Minibinder design against a nuclear transport factor 2 family protein

The target is a nuclear transport factor 2 family protein from Microbacterium.

Target sequence: MDELTWQDLQEIQELKAQYFYWMDNKKWEALRRVFTDDARFEGFPFEMTGPDDWVDGLRSFFTGVVSQHRGTNPRFRQVADRKVRGIWSMTDHLTWEPDAKVYRGIEIPGMYGLYGYGYYEEEYVRTEAGWRIEFMRLTRVRIDPLVDLKVPTPAYDTPAPTLDWV

Starting binder sequence: KIKFTPSFALWMFDLIRFLAKRHFKKKGLDGSKVLKKLEDFKQQYKKTGDEKILKKARKILSEVYYHGMTFDDLKEILKN

In silico complex, binder last:
Amino acid sequence: MDELTWQDLQEIQELKAQYFYWMDNKKWEALRRVFTDDARFEGFPFEMTGPDDWVDGLRSFFTGVVSQHRGTNPRFRQVADRKVRGIWSMTDHLTWEPDAKVYRGIEIPGMYGLYGYGYYEEEYVRTEAGWRIEFMRLTRVRIDPLVDLKVPTPAYDTPAPTLDWV
Amino acid sequence: KIKFTPSFALWMFDLIRFLAKRHFKKKGLDGSKVLKKLEDFKQQYKKTGDEKILKKARKILSEVYYHGMTFDDLKEILKN
């Protein structure tokens, strides 16, 4: 079994950073390429059979949702040749229009969003094209509803993310 | 289309009831019959897995929260 290198860990962390960036910027085709074709998922709020269904579910679920997902404090363990397990502390911050009359998926009337935390429990495999996520379990410790939005600030004109900075 | 997992749907029922209860308290309204019906809907969902029940619960919350629905106005929604 080839020993895991520091470069391998750096590449896995880059892969996970890409997961967050593509997810939050709704780059669904790029997000799909983070996963192997046989990737498995647990702990997500909707039924699915694989990574294509998972991406399609997120596309639908987050159409009217602004999101920021974060993973911190990763720990890794090599479990077989070219296979690594990782665990991340997870947070997500989702917002939407609180007075929408149409439900899309995760939106609930009277809330302007939610804030949650838990863990990502993952398995990574090294492929010919580099490291990919083969398994992702989302666990939930707490989900806090965001209610009573007092006053949104006026729109602040800022540059859009370039998405190809790196 | 998208089908919720049972655990997520049950969480949504709990949150819907929580928000309705919070709204009634803020407005000084007696929402006890509505809150009981929302709990009955949760139990019906646990028995059947029918997401149409969750859709009814969301609609009740929307009508209560944004449209000033009275208890009598809810009777028609609650029949189905």

All structures and binding changes described here are computed, and none is confirmed by measurement.

1. The A9->V + L61->Y variant is predicted to bind better than the starting design. In the binder's third helix, L61 meets only target P109, whereas tyrosine also reaches target I108 and hydrogen-bonds to the P109 backbone. Binder position 9 makes no lasting contact either way, so the larger, polar ring is the likelier cause. Both mutations carry forward as the running best.

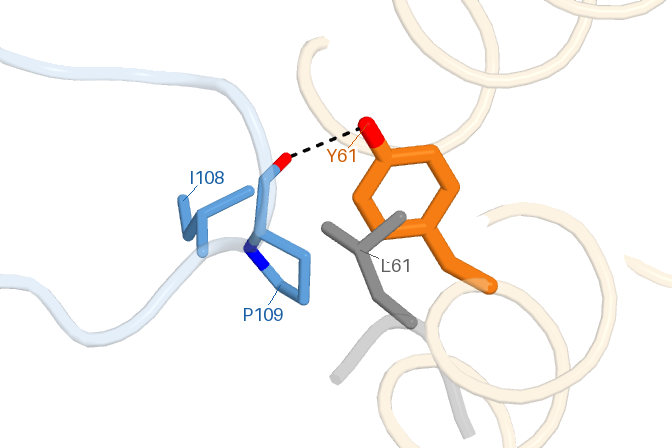
L61->Y beside target I108 and P109, with the old side chain gray, the new one orange and target residues blue. Dashes in these pictures mark polar contacts in a single prediction; the text follows the consensus of the predictions, so the two can differ.

2. For the T5->P + S7->D + V9->I variant, predicted binding shrinks sharply, and the binder cannot be placed reliably. T5, in the binder's N-terminal loop, forms a backbone hydrogen bond with target P45 and rests against F46, while binder positions 7 and 9 lie off the interface. Proline has no amide hydrogen and restricts the backbone, so it may break this pairing.

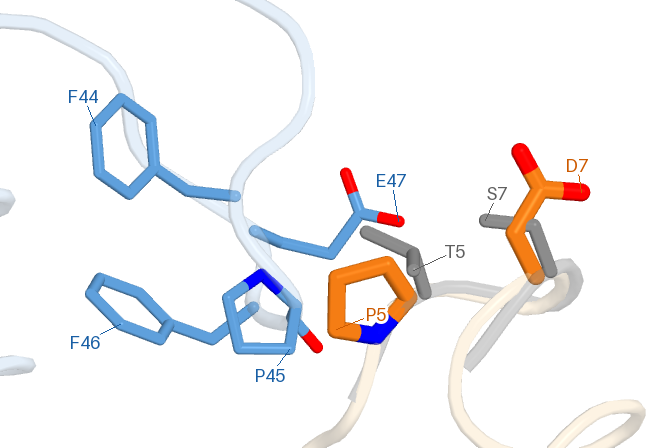
T5->P and S7->D laid onto the earlier design's pose, near target P45, F46 and E47.

3. The F8->M + Y66->W variant is expected to bind the target worse. In the binder's first helix, F8 spans target P45 and F61, but methionine keeps only P45, and binder M12 loses target I108. Either ring at binder position 66 touches target P109, so the missing aromatic at position 8 is the more plausible cost.

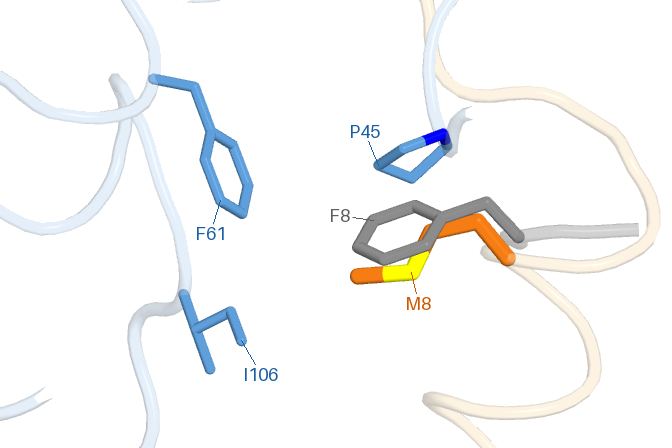
F8->M with target P45, F61 and I106.

4. Against the running best, the F4->L + Y61->F variant ties on predicted affinity. Binder F4 leans on target F61, whereas leucine only grazes the area. Phenylalanine at binder position 61 retains target I108 and P109 without the hydrogen bond, suggesting that the ring matters more than the hydroxyl, although new contacts with target R104 and G105 could mask a loss. Neither mutation is kept.

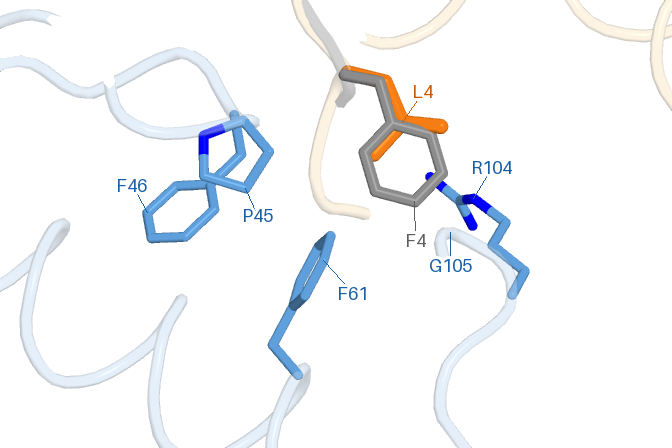
F4->L with target P45, F46, F61, R104 and G105.

5. Against the running best, K3->Q + K55->E + R58->A + F71->D likely wins on binding. Binder Q3 preserves the backbone pairing with target E47, positions 55 and 71 make no lasting contact, and position 58 only brushes the target. Elsewhere, binder F8 and M12 gain target Y103, and F4 gains target R104. Shedding positive charge and the bulk of binder R58 may ease the approach to these residues, though no mutation is isolated. All four carry forward.

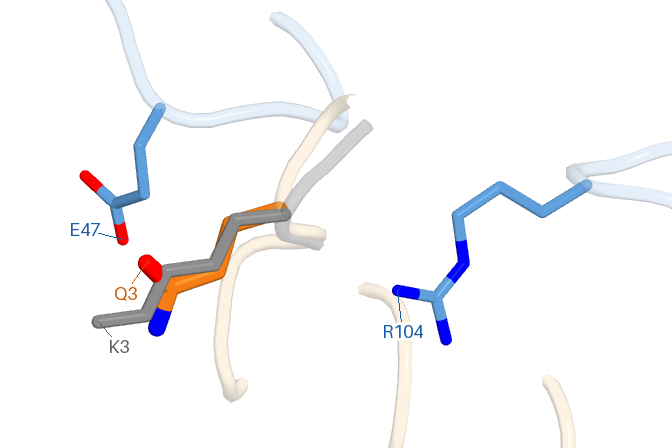
K3->Q with target E47 and R104.

6. The K1->E + E51->V + Y66->W variant is thought to leave the binder just as able to bind. Binder E1 gains a salt bridge to target R104 while V51 gives one up, so the changes may cancel. Tryptophan at binder position 66 reproduces tyrosine's contacts with target E107 and P109, which adds to the suspicion on F8->M in round 3. The running best stands.

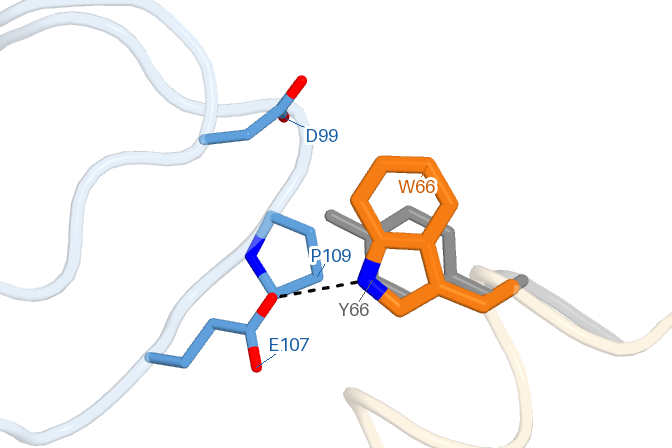
Y66->W with target D99, E107 and P109.

7. For the F4->E + I53->V + L54->V variant, the computed strength of binding grows. Binder E4 gives up target F61 but hydrogen-bonds to Y103 and forms a salt bridge with R104. Binder V54 trades target I106 for Y103 and R104, and binder E55 now pairs with R104 too; V53 stays out of contact. Surrounding the target arginine with carboxylates plausibly explains the gain, perhaps helped by the smaller valine. This variant becomes the running best.

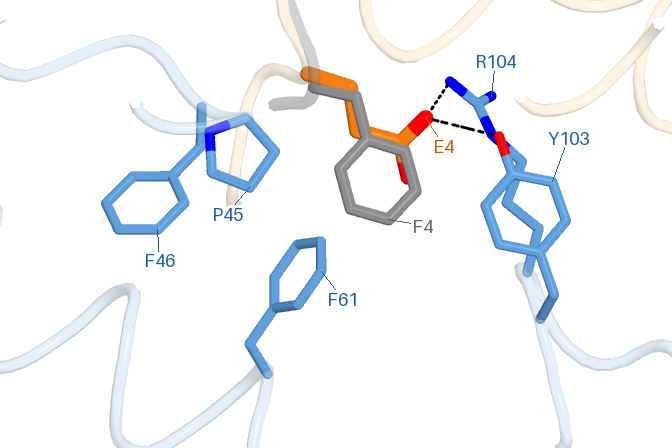
F4->E with target F61, Y103 and R104.

8. The Q3->L + E4->D + V9->S + E51->D variant is predicted to bind far worse. The binder settles differently: positions 3 and 4 leave the target, and T5 loses its backbone bond to target P45. Binder D51 still pairs with target R104 and S9 finds target Y103, evidently without compensating. Aspartate may be too short to replace E4, though L3 could also unseat the loop.

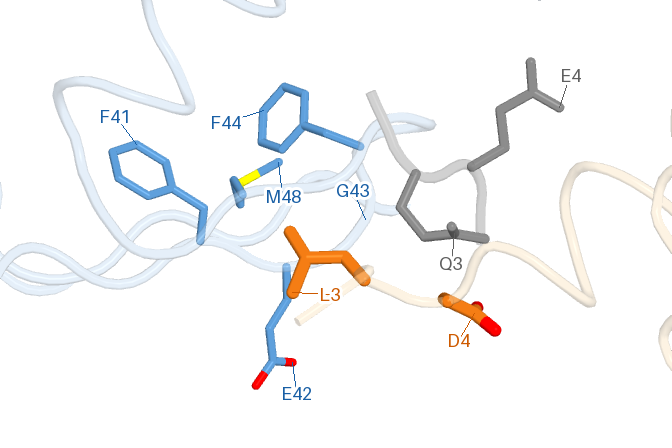
E4->D and Q3->L near target F41, E42, G43, F44 and M48, with the old binder laid onto the new pose.

9. Against the running best, the Q3->H + L19->D + S62->W + Y65->L variant loses heavily on predicted affinity, and no trustworthy complex emerges. Aspartate puts charge where binder L19 meets hydrophobic target M111, and tryptophan may crowd the spot where S62 bonds to the target E107 backbone. Binder Y65's ring over target P109 and G110 also goes, and Q3's pairing with target E47 may suffer. Blame cannot be divided.

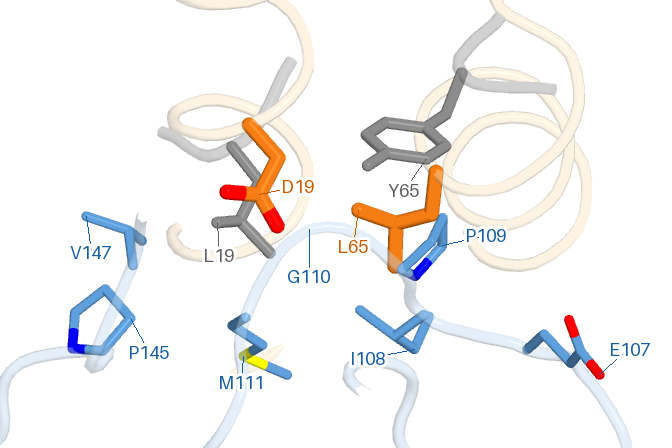
L19->D and Y65->L laid onto the earlier design's pose, near target P109, G110 and M111.

10. Against the running best, E4->M + P6->K + F18->Y + K59->E likely loses on binding by a wide margin. Binder M4 touches target F61 instead of bonding to Y103 and R104, and binder V54 and E55 lose their packing against R104. Binder Y18 retains target P145, while positions 6 and 59 had only glancing contacts. The weakened hold on target R104 seems the main cost.

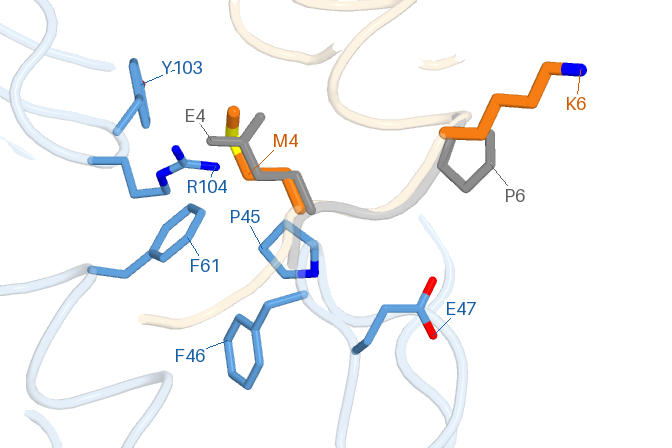
E4->M and P6->K with target E47, F61, Y103 and R104.

11. The E4->F + V54->L + Y66->H + M69->K variant is thought to leave the binder less able to bind. This reverses the round 7 changes at binder positions 4 and 54: F4 returns to target F61, L54 returns to target I106, and the salt bridges from positions 4 and 55 to target R104 vanish. Binder H66 still bonds to target E107, and K69 makes no contact, which points toward the reversals.

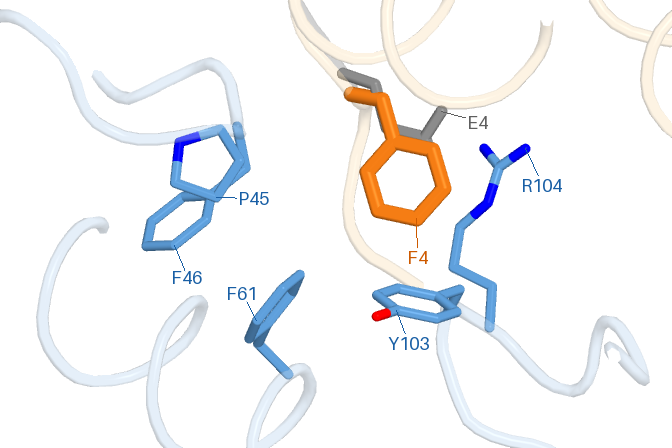
E4->F with target F61, Y103 and R104.

12. For the R22->I + K59->V + S62->N + Y65->I variant, modelled binding shrinks drastically, leaving the binder's placement uncertain. Isoleucine cannot reproduce binder R22's salt bridge to target D148, while K59 only skims target I106. As in round 9, binder S62 is enlarged and Y65 loses its ring, so the fit along target E107 to G110 may be at fault.

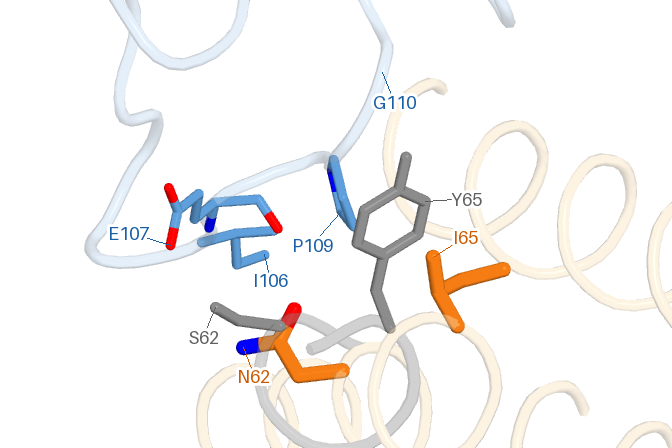
S62->N and Y65->I with target I106, E107, P109 and G110.

13. The Q3->E + E4->Q + L19->I + Y65->F variant is expected to bind much worse. Binder Q4 still touches target R104 but loses the salt bridge and the hydrogen bond to Y103. Binder E3 keeps its backbone bond yet brings like charge near target E47. Since binder I19 and F65 preserve the old contacts, moving the negative charge from position 4 to 3 looks the likelier problem.

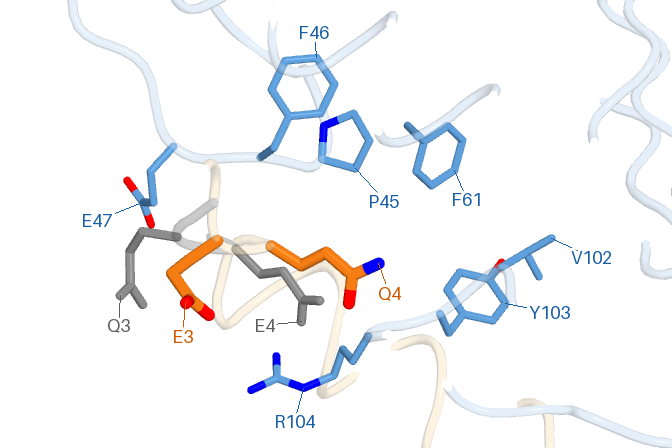
E4->Q and Q3->E with target E47, Y103 and R104.

14. Against the running best, the E4->R + K59->A + Y61->W variant loses on computed affinity. Binder R4 bonds to the backbone of target Y103 and R104, but sets a positive charge beside that arginine, which probably offsets the benefit. Binder W61 keeps the hydrogen bond to target P109 while losing I108, and A59 gives up only a marginal contact.

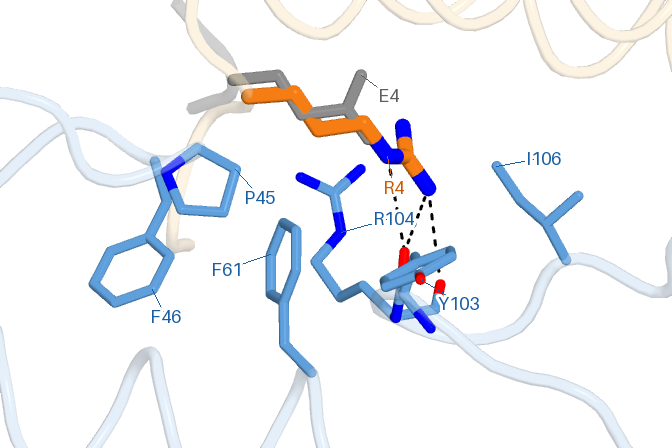
E4->R with target F61, Y103, R104 and I106.

15. Against the running best, Q3->R + E4->I + K59->E likely loses on binding. Binder R3 adds a salt bridge to target E47, and E59 stays clear of the target. Binder I4 lies against target F61, Y103 and R104 without glutamate's polar bonds, and V54 and E55 lose packing against R104. The new ion pair apparently cannot make up for this.

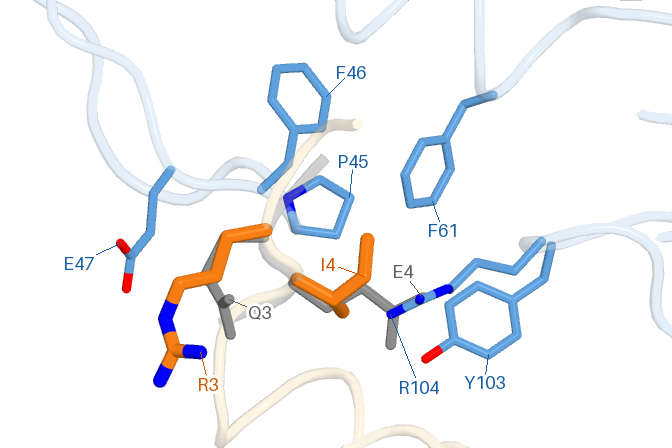
E4->I and Q3->R with target E47, F61, Y103 and R104.

16. The M12->V + L15->N + V54->D variant is thought to leave the binder far less able to bind, and it finds no dependable placement. Binder M12 and V54 both lie against target Y103, while L15 covers target M111 and P145. Shortening the first and making the others polar probably strips away hydrophobic contact and may disturb the binder's own fold.

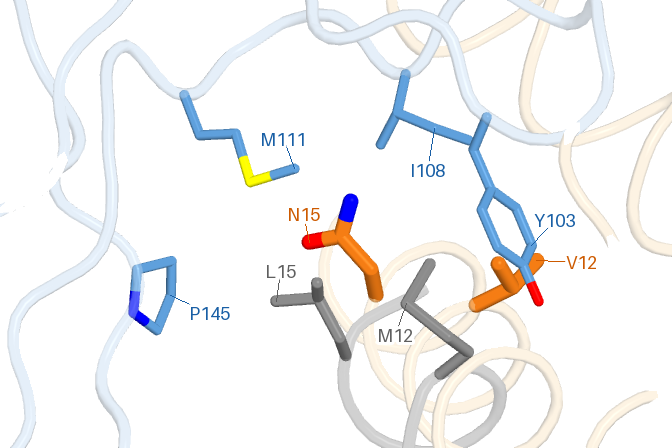
L15->N and M12->V laid onto the earlier design's pose, near target Y103, I108, M111 and P145.

17. For the F18->Y + R22->A + Y61->N variant, the predicted strength of binding shrinks. Binder Y18 holds target P145, but A22 gives up target V147 and the D148 salt bridge. Binder N61 only brushes target P109, and neighboring S62 loses its bond to the target E107 backbone. Either smaller side chain could account for the decline.

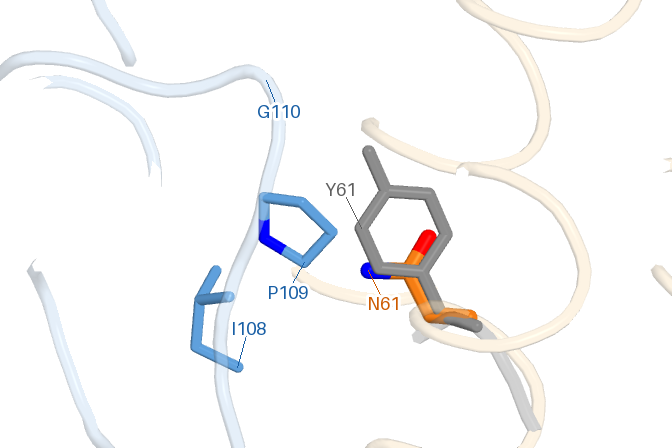
Y61->N with target I108, P109 and G110.

The overall best is the round 7 design, which combines the mutations of rounds 1, 5 and 7. It is predicted to bind far better than the start, with a confidently modelled interface.

Final binder sequence: KIQETPSFVLWMFDLIRFLAKRHFKKKGLDGSKVLKKLEDFKQQYKKTGDEKVVEKAAKIYSEVYYHGMTDDDLKEILKN

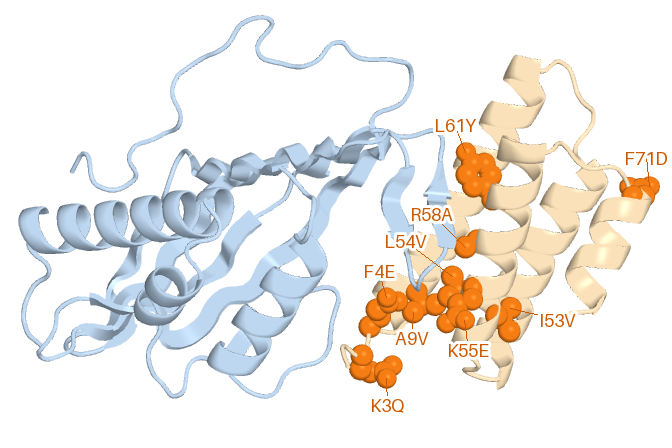
The final complex, with the target pale blue, the binder pale orange and side chains that differ from the start as orange spheres.

The predictions favor a binder that surrounds target Y103 and R104 with glutamates at positions 4, 51 and 55, alongside small V54 and A58. Every variant that replaces binder E4 fares worse, though always with other mutations present. They also favor an N-terminal loop whose positions 3 and 5 pair through the backbone with target E47 and P45.

Along the binder's first helix, the preference is for aromatic F8 against target P45 and F61, hydrophobic M12 against Y103, and W11, L15, F18 and L19 over target M111, I143 and P145. Basic R22 and K26 suit target D148. In the binder's third helix, rings at positions 61, 65 and 66 flank target P109, with a small serine at 62.

Because mutations are tested in groups, the cautions are inferences. The predictions argue against proline at binder position 5, anything but glutamate at 4, polar residues at 15 and 19, bulk at 62, and removing R22 or the rings at 8, 61 and 65.